# Designing an antibody against a Bryobacterales ACT domain-containing protein

How does one antibody surface complement acidic, basic and greasy side chains at once? This site on an ACT domain-containing protein from Bryobacterales presents all three, along with exposed backbone that can accept and donate hydrogen bonds.

The target sequence is: MTFLKNDDVPGVIGHVGGVLGSSGINIANFSLGRNETRPAEDLPYEAVSVVETDQCVPDPVLVELLKNQAIKMARPVEFL

The starting antibody Fv is: VH: EVQLQQSGAELVKPGASVKLSCTASGFTYPYPYIHWVKQRPEQGLEWIGRINMNSGIIKYDPKFQGKATITADTSSNSAYLQLSSLTSEDTAVYYCSRSPGHSPSLYWGQGTLVTVSA VL: DIQMTQSPSSLSASLGGKVTITCKASQDVGDDVAWYQHKPGKGPRLLIHYADFLQPGIPSRFSGSGSGRDYSFSISNLEPEDIATYYCLQYRSLDTFGGGTKLEIK

Computed backbone of the complex, before any changes:
Amino acid sequence: MTFLKNDDVPGVIGHVGGVLGSSGINIANFSLGRNETRPAEDLPYEAVSVVETDQCVPDPVLVELLKNQAIKMARPVEFL
Amino acid sequence: EVQLQQSGAELVKPGASVKLSCTASGFTYPYPYIHWVKQRPEQGLEWIGRINMNSGIIKYDPKFQGKATITADTSSNSAYLQLSSLTSEDTAVYYCSRSPGHSPSLYWGQGTLVTVSA
Amino acid sequence: DIQMTQSPSSLSASLGGKVTITCKASQDVGDDVAWYQHKPGKGPRLLIHYADFLQPGIPSRFSGSGSGRDYSFSISNLEPEDIATYYCLQYRSLDTFGGGTKLEIK
Repeated sequence: MTFLKNDDVPGVIGHVGGVLGSSGINIANFSLGRNETRPAEDLPYEAVSVVETDQCVPDPVLVELLKNQAIKMARPVEFL
Repeated sequence: EVQLQQSGAELVKPGASVKLSCTASGFTYPYPYIHWVKQRPEQGLEWIGRINMNSGIIKYDPKFQGKATITADTSSNSAYLQLSSLTSEDTAVYYCSRSPGHSPSLYWGQGTLVTVSA
Repeated sequence: DIQMTQSPSSLSASLGGKVTITCKASQDVGDDVAWYQHKPGKGPRLLIHYADFLQPGIPSRFSGSGSGRDYSFSISNLEPEDIATYYCLQYRSLDTFGGGTKLEIK
């Protein structure tokens, strides 16, 4: 499972799907929650996404995700 | 590759105005926030303000209200900083930078030196 | 208006050593803090954002921590290319840089 923190701007979900798909990583579930508030009128709302995958997302793929800087953070779930 | 190209050095007299430019290319994702930052000789960085090119909303640090005017031209992917009533305190390097949203800028221009000399 | 008080204003350290720089915000900034490296003749280089998140491609010897109003930045195993001025930035609503820390390596 990968947690993403991103700005709620167009194209973020498509980027995530494209990067994971191109890396041969199957998405089992994709959930997005939007914060209803923002710090200033000209700034975007913030969203948290939870992406469940059939396999661990390797570090090079996480780097590729972060090339869209609207994705502020990408972290794997803690080891269980 | 991403590039932010700033206009060339300016030598100007006190009391005049100057308009600096910053043109972006190579972005694969929208970066609608353009920031301007000042660095005086041997001093730190000062944030001047930003424009959100999508909404047209401009925010300034209060210290630059009335001194600086930020504009943009979406069709040329360019932003501008105009400085008015120039004094020696306006002698600085001015940087532009770009961000996609509520984040610090990753991409910066090379800086433009403005020298205000009598 | 949020102010960022950065300390120290200058540092001198040995190669292979470790340095720590601090920034104190005048109010809670919700971890909207970044750290930049700035060298003469170049634009600032983003090292860390969201207080502790290392930018892709930045060496792991750079690190950040903190919350609320108090934030720290460290460089371990100092190298000659680390000679620069370092700035914190709060970007909660409007942006504010700290005063900067000039790092010299003997």

Numbering runs sequentially along each chain, not by an antibody scheme. All structures and binding changes here are computed, not measured in a laboratory.

## Heavy-chain Y29->I/P100->R/G101->R

Q: Is heavy-chain Y29->I/P100->R/G101->R bad news for binding?

A: Yes, predicted binding is far worse, so the starting design remains the current lead. Originally, Y29 in CDR-H1 hydrogen-bonds to target H15, while in CDR-H3, P100 rests against target Q69 and G101 grazes target D7 and P44. The variant cannot be placed reliably. Two arginines may crowd the loop, but no mutation can be blamed individually.

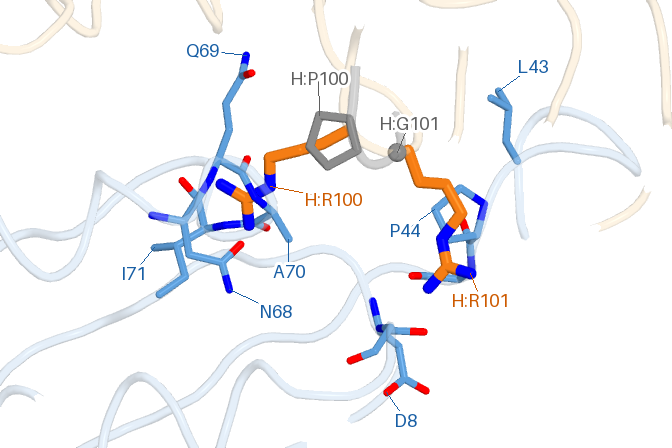
Heavy-chain P100->R/G101->R is overlaid on the earlier pose near target P44 and Q69, with old side chains gray, new ones orange and target residues blue. These views use one predicted model apiece and draw its polar contacts as dashes; the text follows the consensus of the predictions, so the two can differ.

## Heavy-chain Y31->N and light-chain H49->I/F53->D

Q: If the current lead acquires these mutations, which way does binding move?

A: Probably nowhere; the prediction stays flat. Heavy-chain N31 loses the tyrosine's contact with target Q69. Light-chain I49 still touches target K72 but cannot hydrogen-bond to its backbone. Light-chain D53 gives up target L66 and forms a salt bridge with target R75, which may offset the losses.

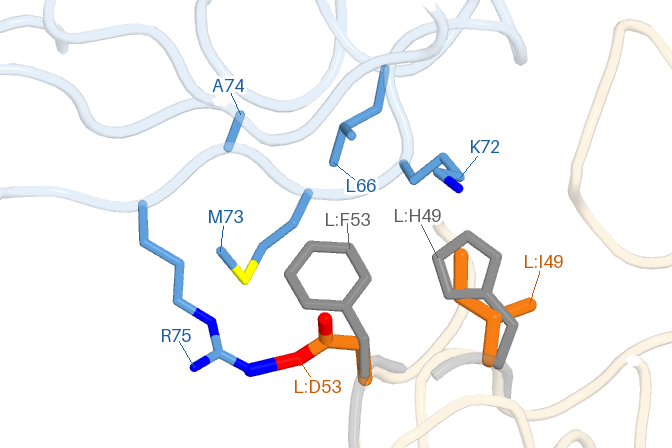
Light-chain H49->I/F53->D appears with target L66, K72, M73 and R75.

## Heavy-chain Y29->N/R50->Y/L106->W

Q: Is binding gained or reduced with heavy-chain Y29->N/R50->Y/L106->W?

A: Greatly reduced, in the prediction. The mutations replace partners of target H15, D42 and Q69, respectively, and no dependable complex emerges. Tyrosine cannot reproduce the salt bridge from heavy-chain R50 to target D42, which may contribute.

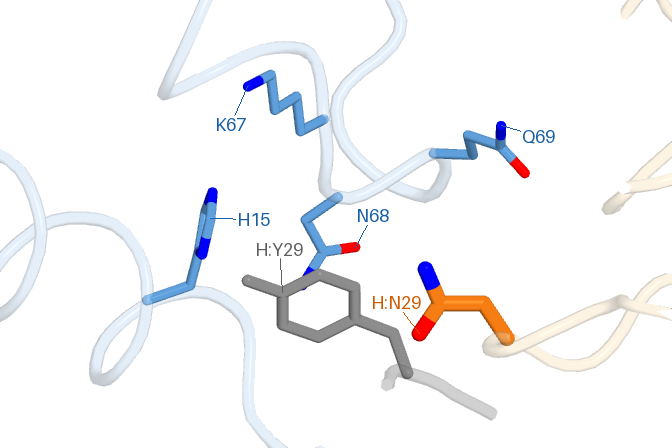
Heavy-chain Y29->N is shown with target H15 and N68.

## Heavy-chain I57->T/G101->R and light-chain Y50->V

Q: Is the target bound less tightly after these mutations?

A: Yes, far less tightly, as modelled. In the current lead, heavy-chain I57 lies against target E41 and D42, and light-chain Y50 hydrogen-bonds to target K5. The new contacts are uncertain, but valine lacks a hydroxyl, and arginine may again be too large to replace glycine.

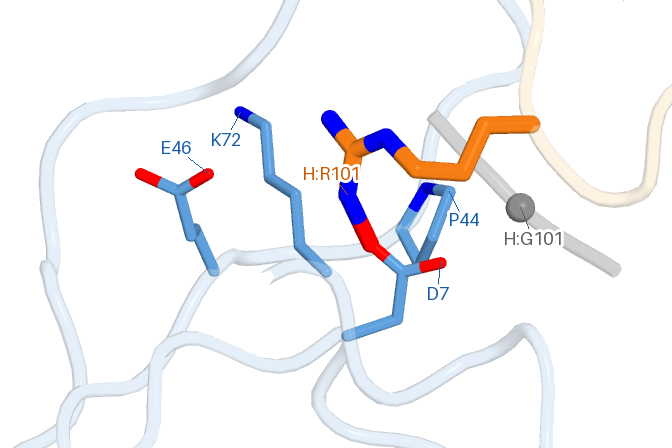
Heavy-chain G101->R appears with target D7, P44, E46 and K72.

## Heavy-chain L106->S

Q: May I ask whether heavy-chain L106->S is bad news?

A: No, it is predicted to be neither good nor bad. This CDR-H3 position trades nonpolar contact with target Q69 for a hydrogen bond, while the backbone of heavy-chain P104 loses its bond to that glutamine. The exchange seems to balance out.

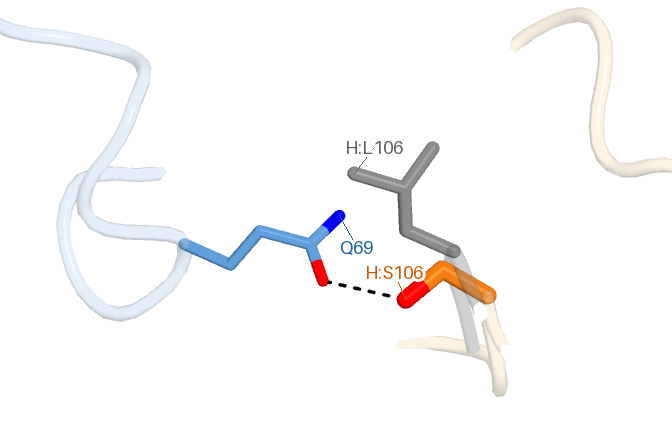
Heavy-chain L106->S is shown beside target Q69.

## Heavy-chain P104->A/S105->Y and light-chain S93->N

Q: Suppose the current lead takes these mutations: where does binding go?

A: It most likely stays level, by computation. Heavy-chain A104 loses the backbone hydrogen bond to target Q69, and heavy-chain Y105 finds no lasting partner. Light-chain N93, like the serine, only brushes target P39, A40 and L43. These positions appear tolerant.

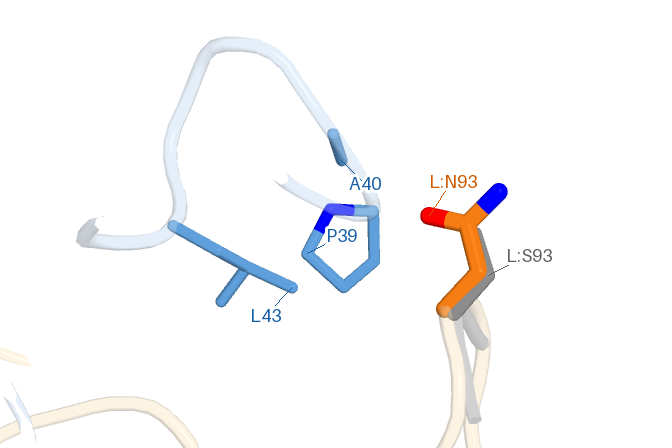
Light-chain S93->N appears with target P39, A40 and L43.

## Heavy-chain Y31->S/G101->Q and light-chain F53->S

Q: Does this variant gain or lose binding?

A: It loses heavily in the prediction, with no trustworthy pose. Serines replace aromatic rings that meet target Q69 and the patch around target M73. Both positions accept polar residues in an earlier variant, so suspicion falls on glutamine replacing heavy-chain G101.

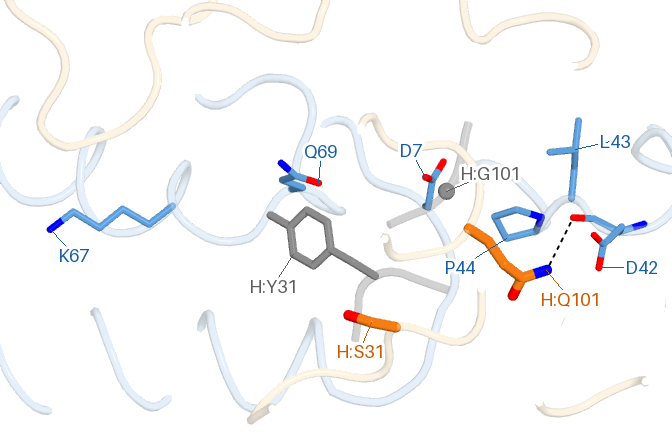
Heavy-chain Y31->S/G101->Q is shown with target D7, P44 and Q69.

## Heavy-chain Y31->L/I57->P and light-chain D52->N

Q: Is the target held less tightly by this variant?

A: No, about equally tightly, as predicted. Heavy-chain L31 only skims target Q69, and heavy-chain P57 keeps target D42 but loses target E41. The salt bridge from light-chain position 52 to target R75 becomes a hydrogen bond, suggesting that charge is optional there. The starting design is still the current lead.

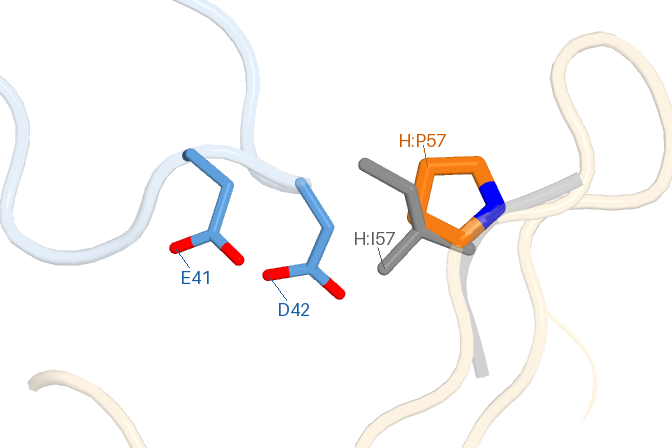
Heavy-chain I57->P appears beside target E41 and D42.

## Heavy-chain P100->A

Q: Is heavy-chain P100->A bad news for binding?

A: No, it is good news: predicted binding improves, and this variant becomes the current lead. Alanine keeps the contact with target Q69 and adds a backbone hydrogen bond to it. Replacing proline frees a backbone NH and relaxes the loop, which plausibly explains the gain. Heavy-chain H102 also reaches target E46 and light-chain F53 reaches target A74, although heavy-chain Y29 loses its bond to target H15.

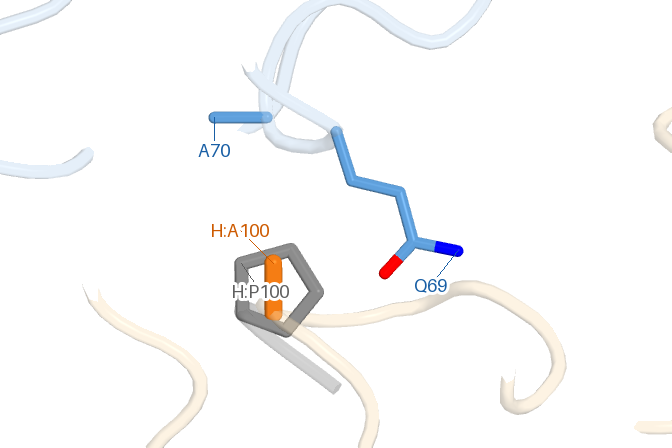
Heavy-chain P100->A is shown with target Q69 and A70.

## Heavy-chain N52->L

Q: If the current lead acquires heavy-chain N52->L, which way does binding move?

A: Probably nowhere; computed binding is similar, and the mutation is not kept. In CDR-H2, a hydrogen bond to the backbone of target D42 gives way to packing against that residue. Heavy-chain Y29 meanwhile moves from target H15, K67 and N68 to target D7, Q69 and A70.

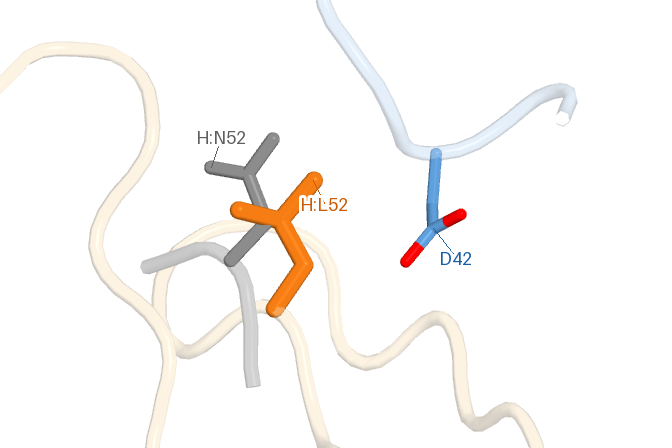
Heavy-chain N52->L appears beside target D42.

## Heavy-chain Y29->S/K59->S/L106->N

Q: Is binding gained or reduced with heavy-chain Y29->S/K59->S/L106->N?

A: Sharply reduced, as modelled. Heavy-chain S29 loses the ring's contacts with target H15, K67 and N68. Heavy-chain S59 hydrogen-bonds to target D42 but forfeits the salt bridge to target E41, and heavy-chain N106 has no steady partner. Backbone bonds to target Q69 also vanish. Lost bulk and lost charge may both matter.

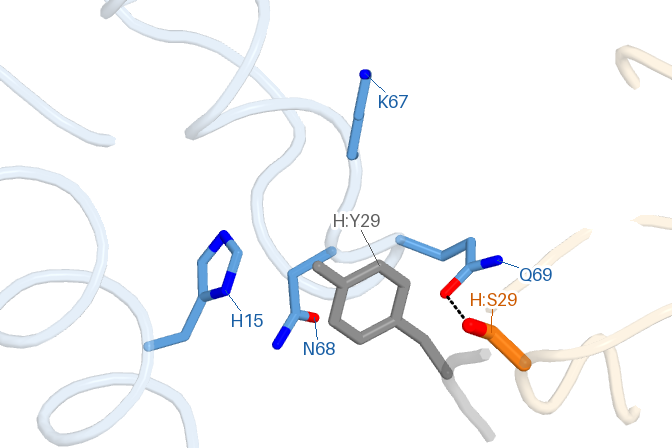
Heavy-chain Y29->S is shown with target H15, K67, N68 and Q69.

## Heavy-chain Y33->H/N52->L/L106->K

Q: Is the target bound less tightly after heavy-chain Y33->H/N52->L/L106->K?

A: No, more tightly in the prediction, making this the current lead. H33 in CDR-H1 gives up contact with target L43, keeps the hydrogen bond to the backbone of target D42 and adds one to its side chain. Heavy-chain L52 leans on the same aspartate, heavy-chain K106 makes no lasting contact, and heavy-chain Y29 again shifts toward target D7. Since N52->L alone is neutral, histidine's extra bond is an appealing explanation, though no variant isolates it.

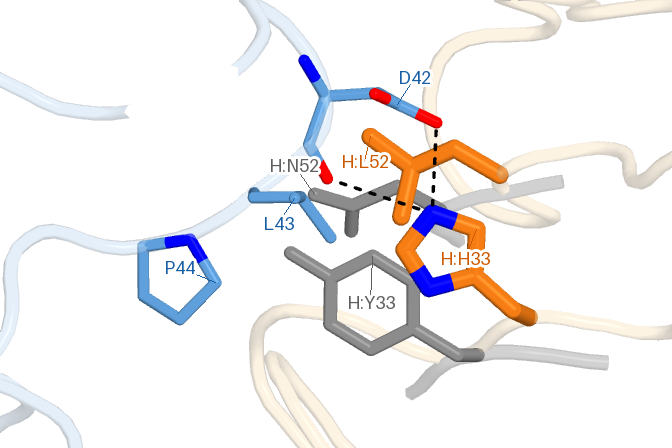
Heavy-chain Y33->H/N52->L appears with target D42, L43 and P44.

## Heavy-chain G101->L/H102->I and light-chain F53->Q

Q: Do these mutations spell bad news for binding?

A: Yes, predicted binding falls steeply, and the variant has no reliable placement. It removes heavy-chain H102, which nestles against target P39, L43 and P44, and light-chain F53, which covers target L66, M73 and A74. Those losses may compound the cost of replacing the glycine.

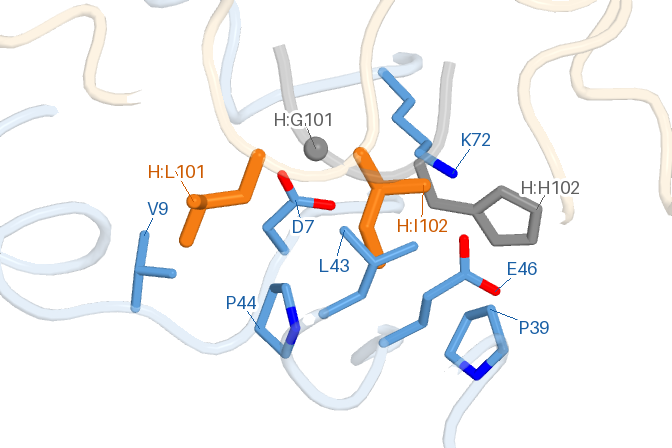
Heavy-chain G101->L/H102->I is shown with target D7, P39, L43 and P44.

## Heavy-chain R50->K

Q: Suppose the current lead takes heavy-chain R50->K: where does binding go?

A: Downward, according to the prediction. This CDR-H2 arginine forms a salt bridge with target D42 and touches target L43; lysine sustains neither contact. Heavy-chain H33 and I57 also lose contacts with target D42, although heavy-chain S55 gains some. Positive charge alone seems insufficient, perhaps because arginine's reach and flat guanidinium group fit the carboxylate better.

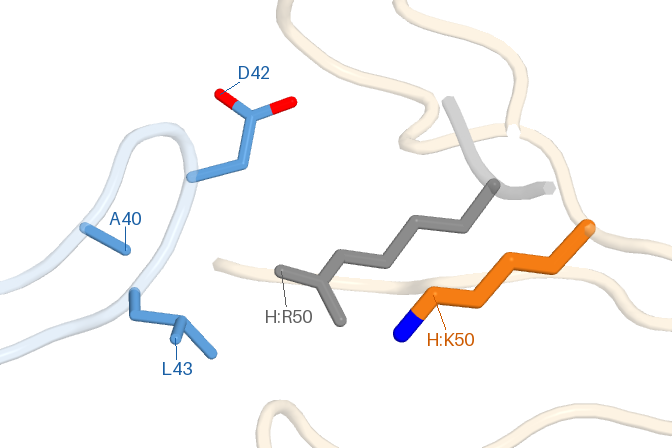
Heavy-chain R50->K appears with target A40, D42 and L43.

## Heavy-chain N54->Y/H102->R/K106->L

Q: Is binding gained or reduced with heavy-chain N54->Y/H102->R/K106->L?

A: Reduced, as computed. Heavy-chain positions 54 and 106 have no steady contacts before or after. Heavy-chain R102 gains hydrogen bonds and a salt bridge to target E46 but abandons histidine's fit against target P39, L43 and P44. Light-chain D32 also ends up near target E46, and that repulsion, together with the lost packing, may outweigh the new bonds.

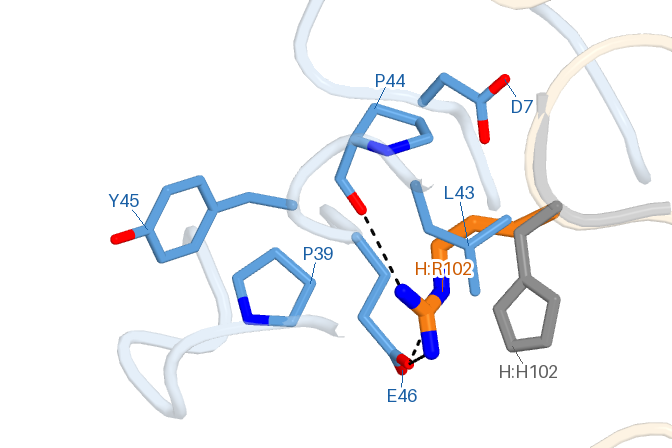
Heavy-chain H102->R is shown with target D7, P39, P44 and E46.

## Heavy-chain S103->I and light-chain Y50->K/S93->N

Q: Does this variant hold the target less tightly?

A: Yes, binding is expected to be far weaker, and the pose is unresolved. In the current lead, heavy-chain S103 touches target K72, while light-chain Y50 lies against target K5, K72 and M73 and hydrogen-bonds to target E46. A lysine there may be repelled by the target's lysines, and isoleucine may crowd them. Light-chain S93->N, beside target P39, is tolerated earlier and seems less suspect.

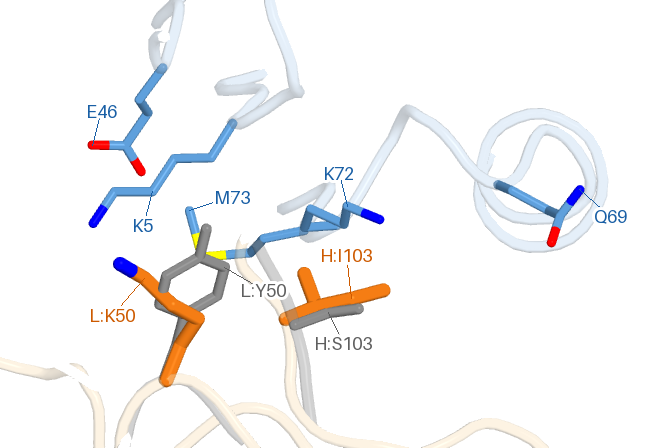
Heavy-chain S103->I and light-chain Y50->K are overlaid on the earlier pose near target K5, E46, K72 and M73.

## Heavy-chain Y33->H/N52->L/P100->A/L106->K

The best design carries these four mutations and the original light chain. Its predicted binding is far better than at the start, and its modelled interface is moderately confident.

Its sequence is: VH: EVQLQQSGAELVKPGASVKLSCTASGFTYPYPHIHWVKQRPEQGLEWIGRILMNSGIIKYDPKFQGKATITADTSSNSAYLQLSSLTSEDTAVYYCSRSAGHSPSKYWGQGTLVTVSA VL: DIQMTQSPSSLSASLGGKVTITCKASQDVGDDVAWYQHKPGKGPRLLIHYADFLQPGIPSRFSGSGSGRDYSFSISNLEPEDIATYYCLQYRSLDTFGGGTKLEIK

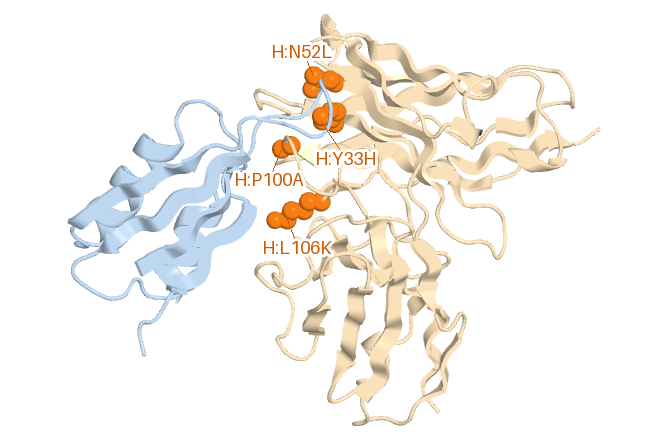
The whole final complex shows the target in pale blue and the binder in pale orange, with side chains that differ from the start as orange spheres.

## What this target wants from a binder

The predictions favor surrounding the target's acidic E41 and D42 with positive charges and hydrogen-bond donors: heavy-chain R50, K59 and H33. At heavy-chain position 50, even lysine falls short.

In CDR-H3, they favor alanine over proline at 100, the only gain traced to a single mutation, along with glycine at 101 and histidine at 102 against target P39, L43 and P44. Every variant that replaces heavy-chain G101, heavy-chain Y29 or light-chain Y50 fares far worse. Other mutations always accompany these, but keeping the glycine and both tyrosines is the safer reading.

Heavy-chain positions 31, 52, 57 and 104 to 106, and light-chain positions 49, 52, 53 and 93, each tolerate at least one substitute. The predictions suggest avoiding bulk at heavy-chain 101, positive charge beside target K5 and K72, and a salt bridge from heavy-chain 102 bought at the cost of its close packing.